Design review of a minibinder against a Lentisphaerota shikimate kinase

The binder covered a broad surface of shikimate kinase from Lentisphaerota, made of several helices and the loops between them. Exposed prolines and aromatic rings lay there among charged side chains and open backbone groups. The binder, 65 residues long, met this surface with two helices. No affinity was measured in an experiment, so the structures and binding outcomes described here are all predictions.

Target sequence: MKTSSRKNITLCGIKHAGKTSAAKALSALTGMPFADSDDALKELYCKETGTDLTVRAIFQTLGESGFRQLEVRALRDLFSGNECMIIALGGGVLSNPFLTEEDRKNFGFLCCLDVQDEVAYQRIIQNGLPPFLKDKPDPFQALCEMNRSRREMFREYADFIVEIGDAGEATPEKTAEKILAAYEENK

Starting binder sequence: SKEEELRRMVEEFYEIFQEFFRLYAEAKKAGDDKEAKRVKNRFRGFVDNLEEEYLDEFLEYFEKQ

Backbone model:
Amino acid sequence: MKTSSRKNITLCGIKHAGKTSAAKALSALTGMPFADSDDALKELYCKETGTDLTVRAIFQTLGESGFRQLEVRALRDLFSGNECMIIALGGGVLSNPFLTEEDRKNFGFLCCLDVQDEVAYQRIIQNGLPPFLKDKPDPFQALCEMNRSRREMFREYADFIVEIGDAGEATPEKTAEKILAAYEENK
Amino acid sequence: SKEEELRRMVEEFYEIFQEFFRLYAEAKKAGDDKEAKRVKNRFRGFVDNLEEEYLDEFLEYFEKQ
């Protein structure tokens, strides 16, 4: 009986949770290769069309349904590859309606980076208040409400949750160490 | 035209909504209330992600059709 199987480490969480930097730090710590789901999506688009676009431009070109279907196909390409890897998920991946239970099994050890709303807010507004918050009477409260429901979704699927409360003390390296410790305990 | 843009937006949401409805209906048919709740949470997460990351691109997609 052939028993080899892939056991990936996959990071999810809200935008600005630091998924990519934590994934890169974890890659450096473990020697496992790193992939970002948005980069995989861009690569697949370029392979199929010959056109090198940003993720936002691809969304604008394909529309919501086309983008979400491409997103899942790009993940499946990652899963069809070689050895275990570290995957940073785009913020919409877990809510993607085309993502199947079989796709989710291939995430392996799914870790949610749960950043405090204050930290997320400060990261979001570094370049000015974004459009989705600009016309809200209380932008911080609006973000908190949005993140509450998304956290519920992430917590339903995650095997482990890393709580990130102080951006000044929460380095990607420290986050990666917590993830690795949890991964080793749940192997 | 603006009417054509609106119709395309409705058709795009219809396709996505059908997929979420299918998933929800399957969970309810199976009596899996936990999965039905998960599908609802995924739908909310979908709407939030669209608003947060891609709202302008979503609207501009229809302007260029």
């Amino acid at each position: 009986m052939k028993t080899s199987s892939r056991k990936n480490i996959t990071l999810c969480g809200i935008k600005h949770a630091g998924k990519t930097s934590a994934a890169k730090a974890l890659s450096a710590l473990t020697g496992m290769p790193f992939a970002d789901s948005d980069d995989a999506l861009k690569e697949l688009y370029c392979k199929e069309t010959g056109t090198d676009l940003t993720v936002r431009a691809i969304f604008q070109t394909l529309g919501e349904s086309g983008f979400r279907q491409l997103e899942v196909r790009a993940l499946r390409d990652l899963f069809s590859g070689n050895e275990c890897m570290i995957i940073a998920l785009g913020g919409g991946v877990l809510s993607n309606p085309f993502l199947t239970e079989e796709d989710r099994k291939n995430f392996g050890f799914l870790c949610c980076l749960d950043v405090q709303d204050e930290v997320a807010y400060q990261r979001i507004i570094q370049n000015g208040l974004p459009p989705f918050l600009k016309d809200k009477p209380d932008p911080f409260q609006a973000l908190c409400e949005m993140n509450r429901s998304r956290r519920e979704m992430f917590r339903e699927y995650a095997d482990f949750i890393v709580e990130i409360g102080d951006a000044g003390e929460a380095t990607p390296e420290k986050t990666a160490e917590k993830i690795l410790a949890a991964y080793e305990e749940n192997k | 035209s603006k009417e054509e843009e609106l119709r395309r937006m409705v058709e795009e949401f219809y396709e996505i909504f059908q997929e979420f409805f299918r998933l929800y209906a399957e969970a309810k048919k199976a009596g899996d209330d936990k999965e039905a709740k998960r599908v609802k949470n995924r739908f909310r997460g979908f709407v939030d992600n669209l608003e947060e990351e891609y709202l302008d691109e979503f609207l501009e997609y229809f302007e260029k059709q």

At the start, the binder's first helix lay over target E64, S65, P97 and F98. Its second helix ran from target E152, M153 and Y157 past R150 and F132 to R56. A script chose the edits, and each trial was built on and compared with the parent, the best design up to that point. Edit positions always refer to the binder.

Trial 1 changed N to D at position 49, and the modelled interface deteriorated, leaving the starting design as the parent. The asparagine had hydrogen-bonded to target R68 and rested against target G92, whereas the variant could not be placed reliably. Aspartate might seem a natural partner for arginine, but burying a charge beside the glycine loop may have cost more than pairing could repay.

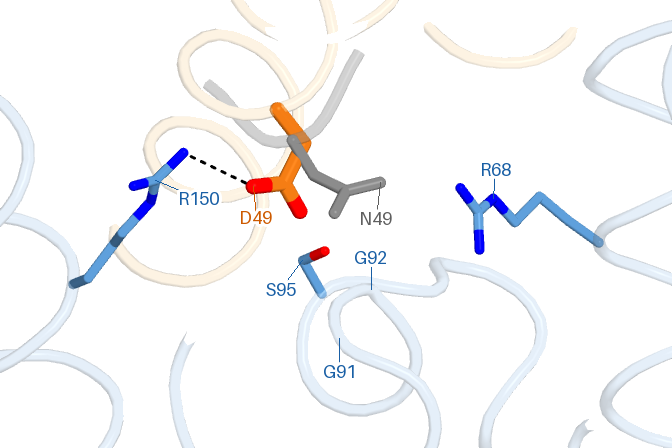
N to D at position 49 near target R68, G92 and R150, with the old side chain gray, the new one orange and target residues blue. These views use one predicted model apiece and draw its polar contacts as dashes; the text goes by what most predictions agree on, which may be fewer bonds.

Trial 2 combined G to V at position 45 with D to N at position 48. The modelled interface improved, and this design became the parent. Glycine had only grazed target S95 and R150, while valine packed against both and against target S149 and M153, plausibly filling a gap. Position 48 stayed on target M146. Nearby, binder N41 gained a hydrogen bond to the backbone of target S149, and binder N49 switched its bond from target R68 to R150. The valine seemed the likelier contributor, although it was not tested alone.

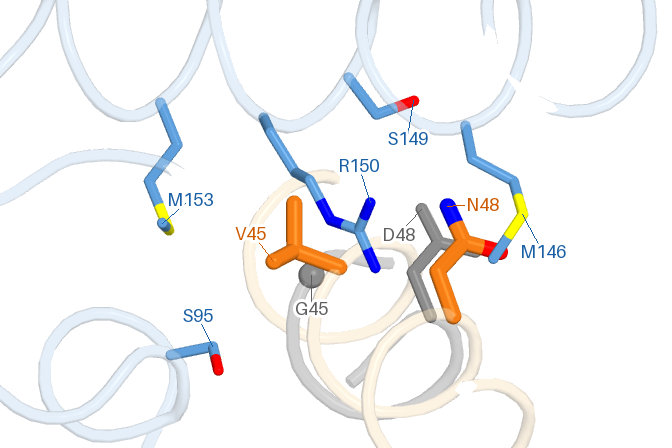
G to V at position 45 and D to N at position 48, with target S95, M146, S149, R150 and M153.

In trial 3, D to E at position 56 left the modelled interface essentially unchanged, and the parent was kept. Both acids lay against target P131, so the extra methylene apparently found nothing new. Binder E57 lost contact with target Q60 at no evident cost.

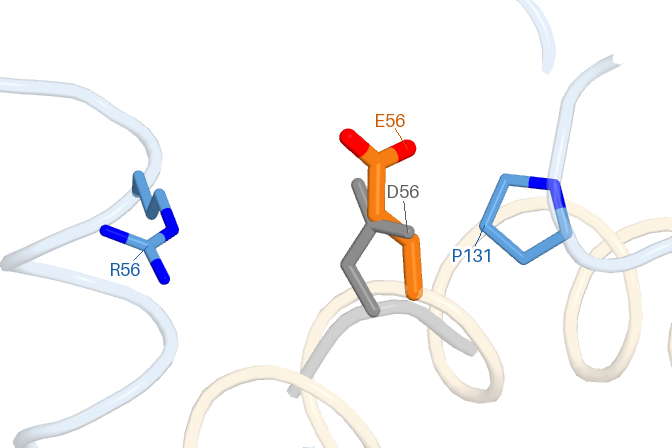
D to E at position 56, beside target R56 and P131.

Trial 4 paired R to K at position 44 with E to I at position 51. The modelled interface held level, and neither edit was adopted. Either basic residue at 44 only brushed target S149. Isoleucine gave up the salt bridge from binder E51 to target K136 for a faint contact with target F132, while binder E53 gained a bridge to target K15. The first bridge was perhaps dispensable, or the second made up for it.

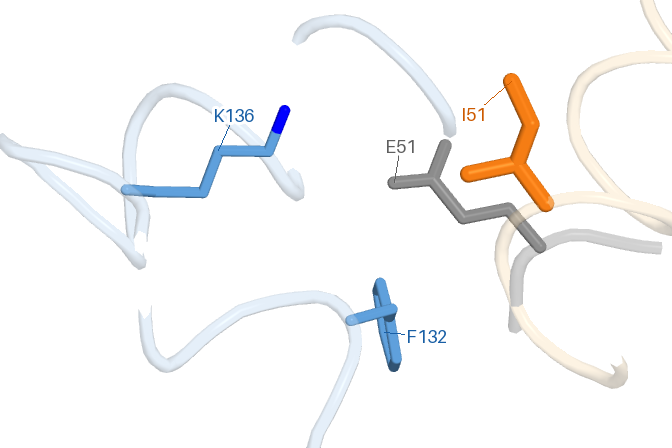
E to I at position 51, with target F132 and K136.

Trial 5 introduced F to L at position 20 and N to L at position 41, and the modelled interface deteriorated sharply. The parent stayed. Binder F20 had packed on target P97, and binder N41 had bonded to the backbone of target S149 while touching target E152. The variant had no dependable binding arrangement. Aromatic faces pack well against proline, so losing the ring was a plausible cause, but leucine at 41 could also have contributed.

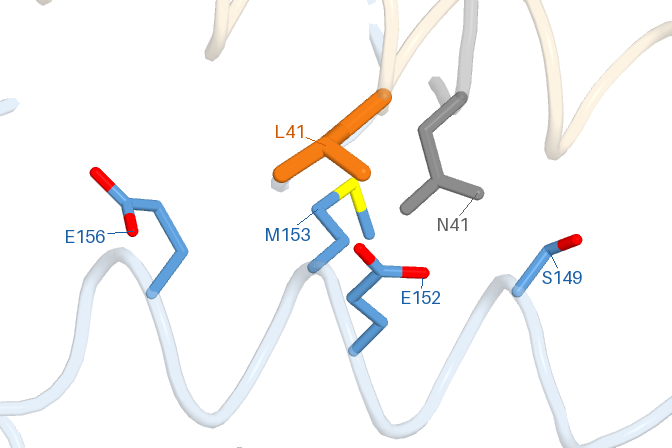
N to L at position 41, among target S149, E152, M153 and E156.

Trial 6 made the edits N to D at position 48 and Y to K at position 54, with no real change in the modelled interface and no new parent. The restored aspartate lay on target M146 just as asparagine had. Lysine reached target F59, whereas the tyrosine had no consistent partner in this parent. That position 48 could be reverted supported the idea that V45 had driven the earlier gain, though the lysine might have masked a loss.

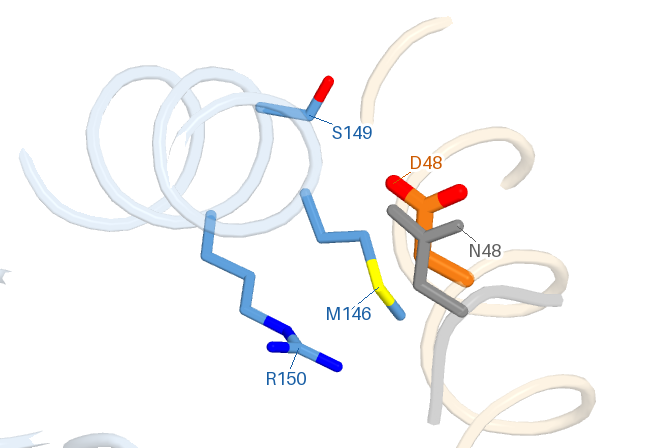
N to D at position 48, near target M146, S149 and R150.

With L to Y at position 23 and E to R at position 52, trial 7 saw a large deterioration in the modelled interface, and both edits were dropped. Binder L23 had packed on target P97, and binder E52 had lain on target F132 while forming a salt bridge with target R150. The variant's placement was uncertain. Arginine would replace that attraction with repulsion, and tyrosine might crowd the proline, but the two effects could not be separated.

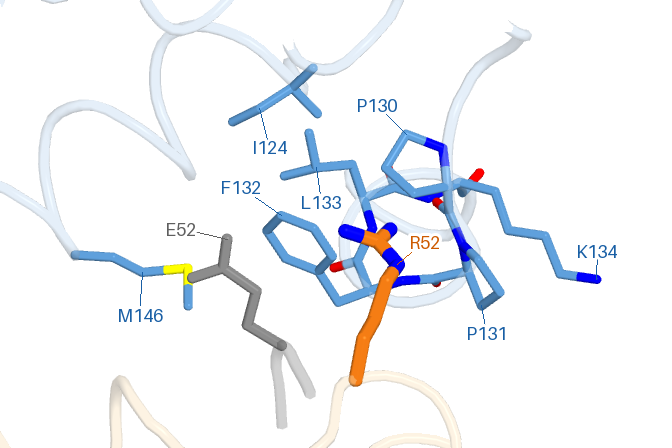
E to R at position 52, with the variant laid onto the parent's pose near target I124, P131, F132 and M146.

Trial 8 put F to L at position 20 together with Y to E at position 54. The modelled interface deteriorated severely, so the parent remained. No trustworthy complex emerged here either. In the parent, binder Y54 had no lasting target contact, while binder F20 lay on target P97. Suspicion fell on L20, the edit shared with trial 5, although the new acid was not cleared.

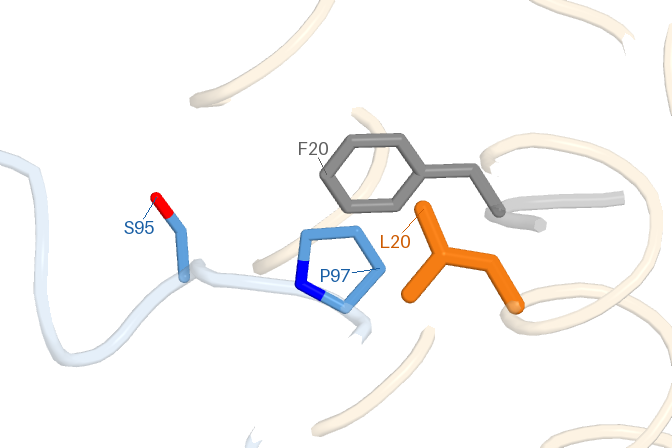
F to L at position 20, beside target S95 and P97.

The single edit in trial 9, N to H at position 41, made the modelled interface deteriorate and was not kept. Histidine lost the hydrogen bond to the backbone of target S149 and only skimmed target E152 and E156. Farther along the helix, binder L55 came away from target P131 and F132. The bulkier ring may have fitted poorly and shifted the helix.

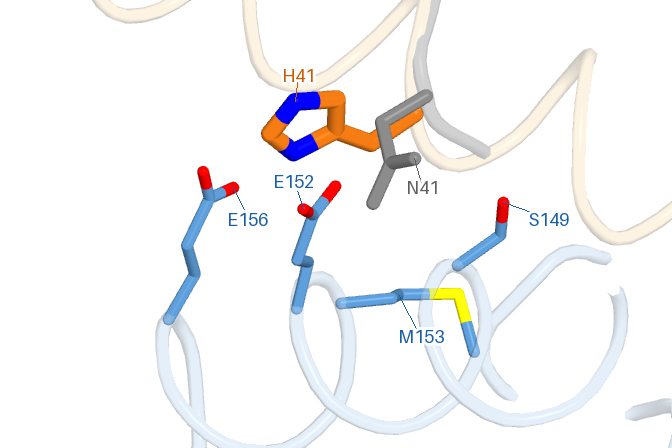
N to H at position 41, with target S149, E152, M153 and E156.

Trial 10 shortened two side chains, E to D at position 15 and L to A at position 55. The modelled interface was about the same, and the parent stood. Aspartate lost the glutamate's hydrogen bond to target S65, while alanine still touched target P131 and F132 as leucine had. Neither that bond nor the leucine's full bulk appeared essential.

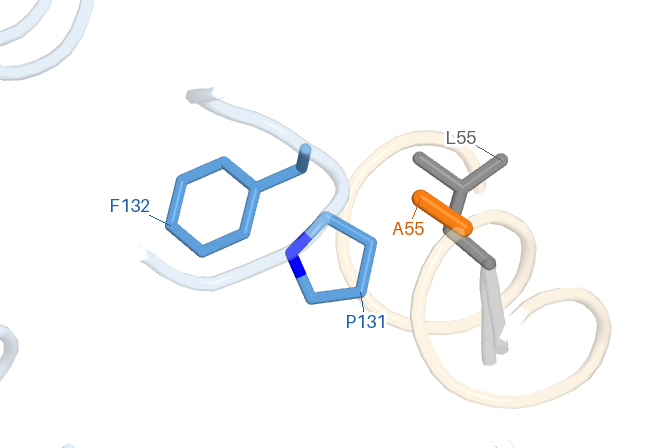
L to A at position 55, against target P131 and F132.

In trial 11, F to I at position 20 came with D to H at position 56, and the modelled interface deteriorated greatly. Neither was carried forward. Isoleucine still touched target P97 and histidine still touched target P131, although binder L55 lost its packing on target P131 and F132. The contacts at the edited positions did not explain so large a drop. Every variant lacking F20 had fared much worse, however, suggesting that the ring mattered for the fit or for the binder's own fold.

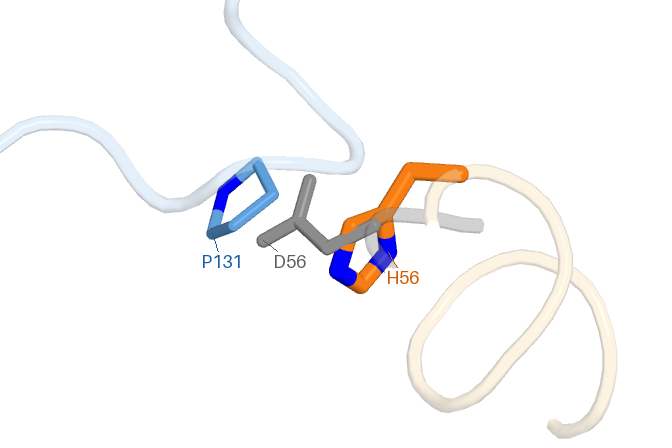
D to H at position 56 near target P131, with the old binder laid onto the new pose.

Trial 12 changed L to P at position 50 and Y to R at position 54. The modelled interface deteriorated, and the parent was retained. Leucine had only lightly touched target E64, and neither new residue held a consistent contact. Yet the binder lost the N41 bond to target S149, the E51 bridge to target K136 and the E52 packing on target F132. Proline lacks the backbone NH that a helix needs, so distortion of the second helix was a reasonable, unproven explanation.

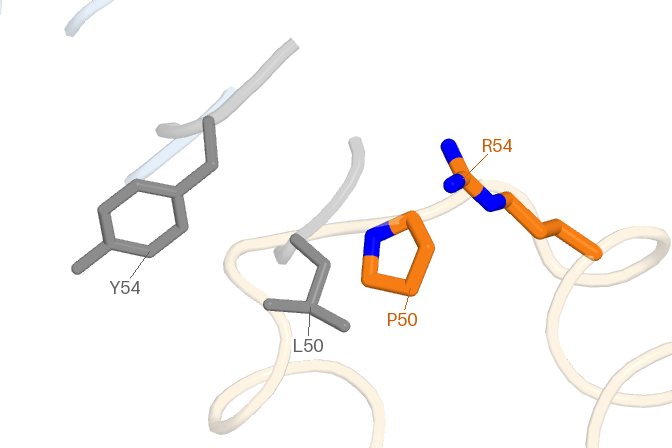
L to P at position 50 and Y to R at position 54, with the old binder laid onto the new pose and no target residue close enough to draw.

Trial 13 brought E to Q at position 12 and E to D at position 53, and the modelled interface improved, making this the new parent. Glutamate at 12 had scarcely touched target E64. Glutamine packed on target G63 and S65 and hydrogen-bonded to the backbone of target E64, S65 and G66. A neutral amide can both donate and accept hydrogen bonds, and it avoids repulsion from target E64. Aspartate at 53 formed a salt bridge with target K15, where glutamate had lacked a steady partner. Such a bridge had also appeared in trials 4 and 11 without a gain, which pointed toward the glutamine without isolating it.

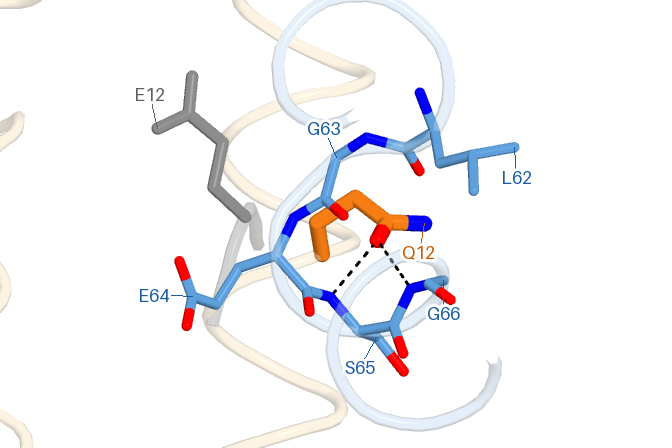
E to Q at position 12, alongside target G63, E64, S65 and G66.

Trial 14 reversed a charge with R to E at position 42. The modelled interface deteriorated drastically, and the edit was discarded. Arginine had packed on target S95, M153 and Y157, despite lying near the similarly charged target R104. Glutamate could in principle have paired with that residue, yet the variant found no convincing place on the target. The arginine's long reach across the methionine and tyrosine probably mattered more than the nearby like charge.

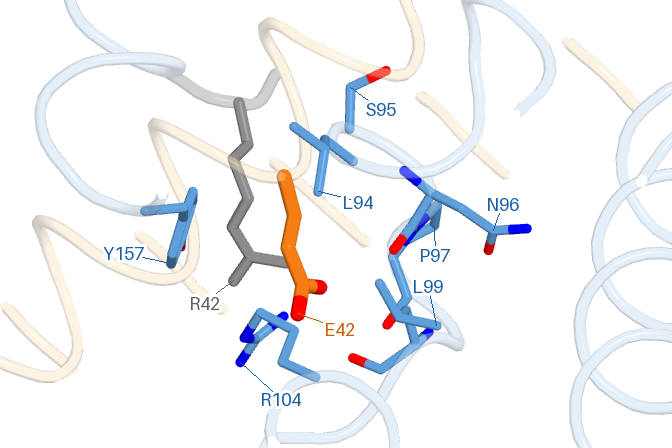
R to E at position 42, with the variant laid onto the parent's pose near target S95, R104 and Y157.

For trial 15, the edits were K to H at position 37 and N to T at position 48. The modelled interface neither improved nor deteriorated appreciably, so the parent carried on. Histidine replaced the lysine's salt bridge to target E152 with a hydrogen bond, and threonine kept the contact with target M146. Both positions seemed to accept other polar side chains.

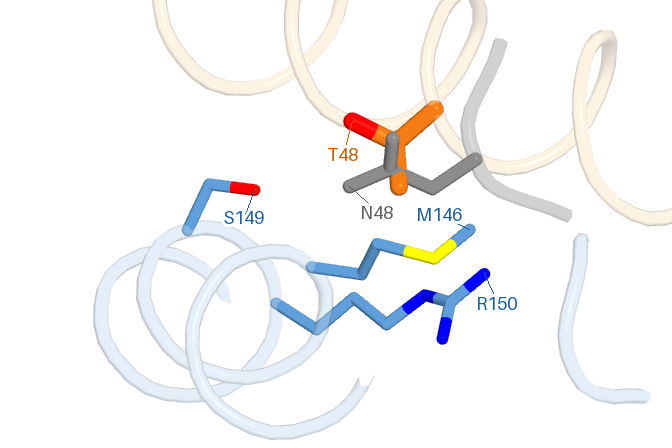
N to T at position 48, beside target M146, S149 and R150.

Trial 16 changed only F to L at position 13. The modelled interface improved, and the variant took over as the parent. Both residues packed on target E64, and no contact was gained or lost elsewhere, so the contacts offered no explanation. The smaller leucine may simply have sat more comfortably there.

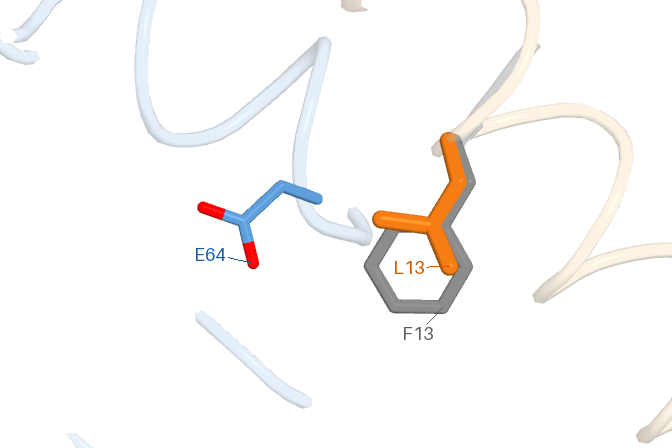
F to L at position 13, next to target E64.

Trial 17 combined N to V at position 41 with D to E at position 56, leaving the modelled interface much as it was and the parent in place. Valine lost the bond to the backbone of target S149 but packed on target M153 as well as E152. Position 56 remained on target P131. Losing the hydrogen bond was thus tolerable here, which suggested that the histidine in trial 9 had suffered at least partly from its size or shape.

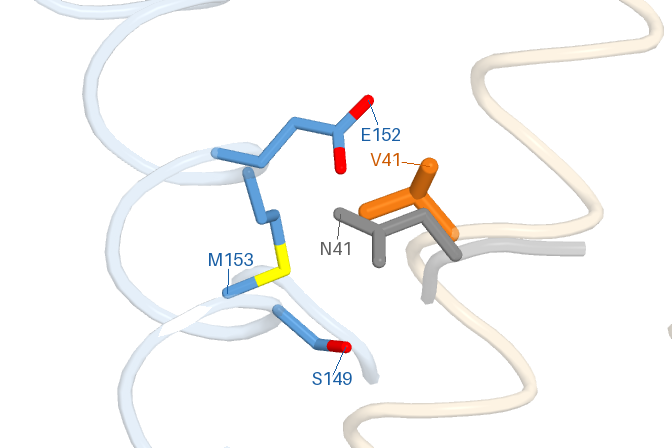
N to V at position 41, with target S149, E152 and M153.

The best design overall came from trial 16 and carried Q12, L13, V45, N48 and D53. Its modelled interface was confidently placed and greatly improved over the start, although the bridge from binder D53 to target K15 was no longer evident.

Final binder sequence: SKEEELRRMVEQLYEIFQEFFRLYAEAKKAGDDKEAKRVKNRFRVFVNNLEEDYLDEFLEYFEKQ

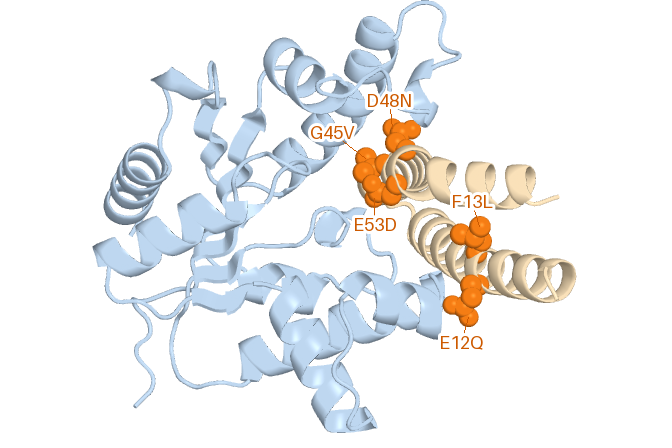
The whole final complex, with the target pale blue, the binder pale orange and the side chains that differ from the start shown as orange spheres.

On the binder's first helix, the predictions favored a neutral amide at 12 facing the backbone of target E64 to G66, leucine at 13, and phenylalanine at 20 over target P97, flanked by I16 and L23. On the second, they favored arginine at 42 across target M153 and Y157, a compact hydrophobic residue at 45, and asparagine at 49 and an acid at 52 near target R150. Position 41 suited a small residue such as asparagine or valine, while 15, 37, 44, 48, 51 and 55 tolerated the substitutions tried, as 56 did glutamate. The clearest things to avoid, each tested alone, were glutamate at 42, aspartate at 49 and histidine at 41. With less certainty, because they came in paired edits, the predictions also argued against removing the ring at 20, enlarging 23, placing a positive charge at 52 or putting proline within the second helix.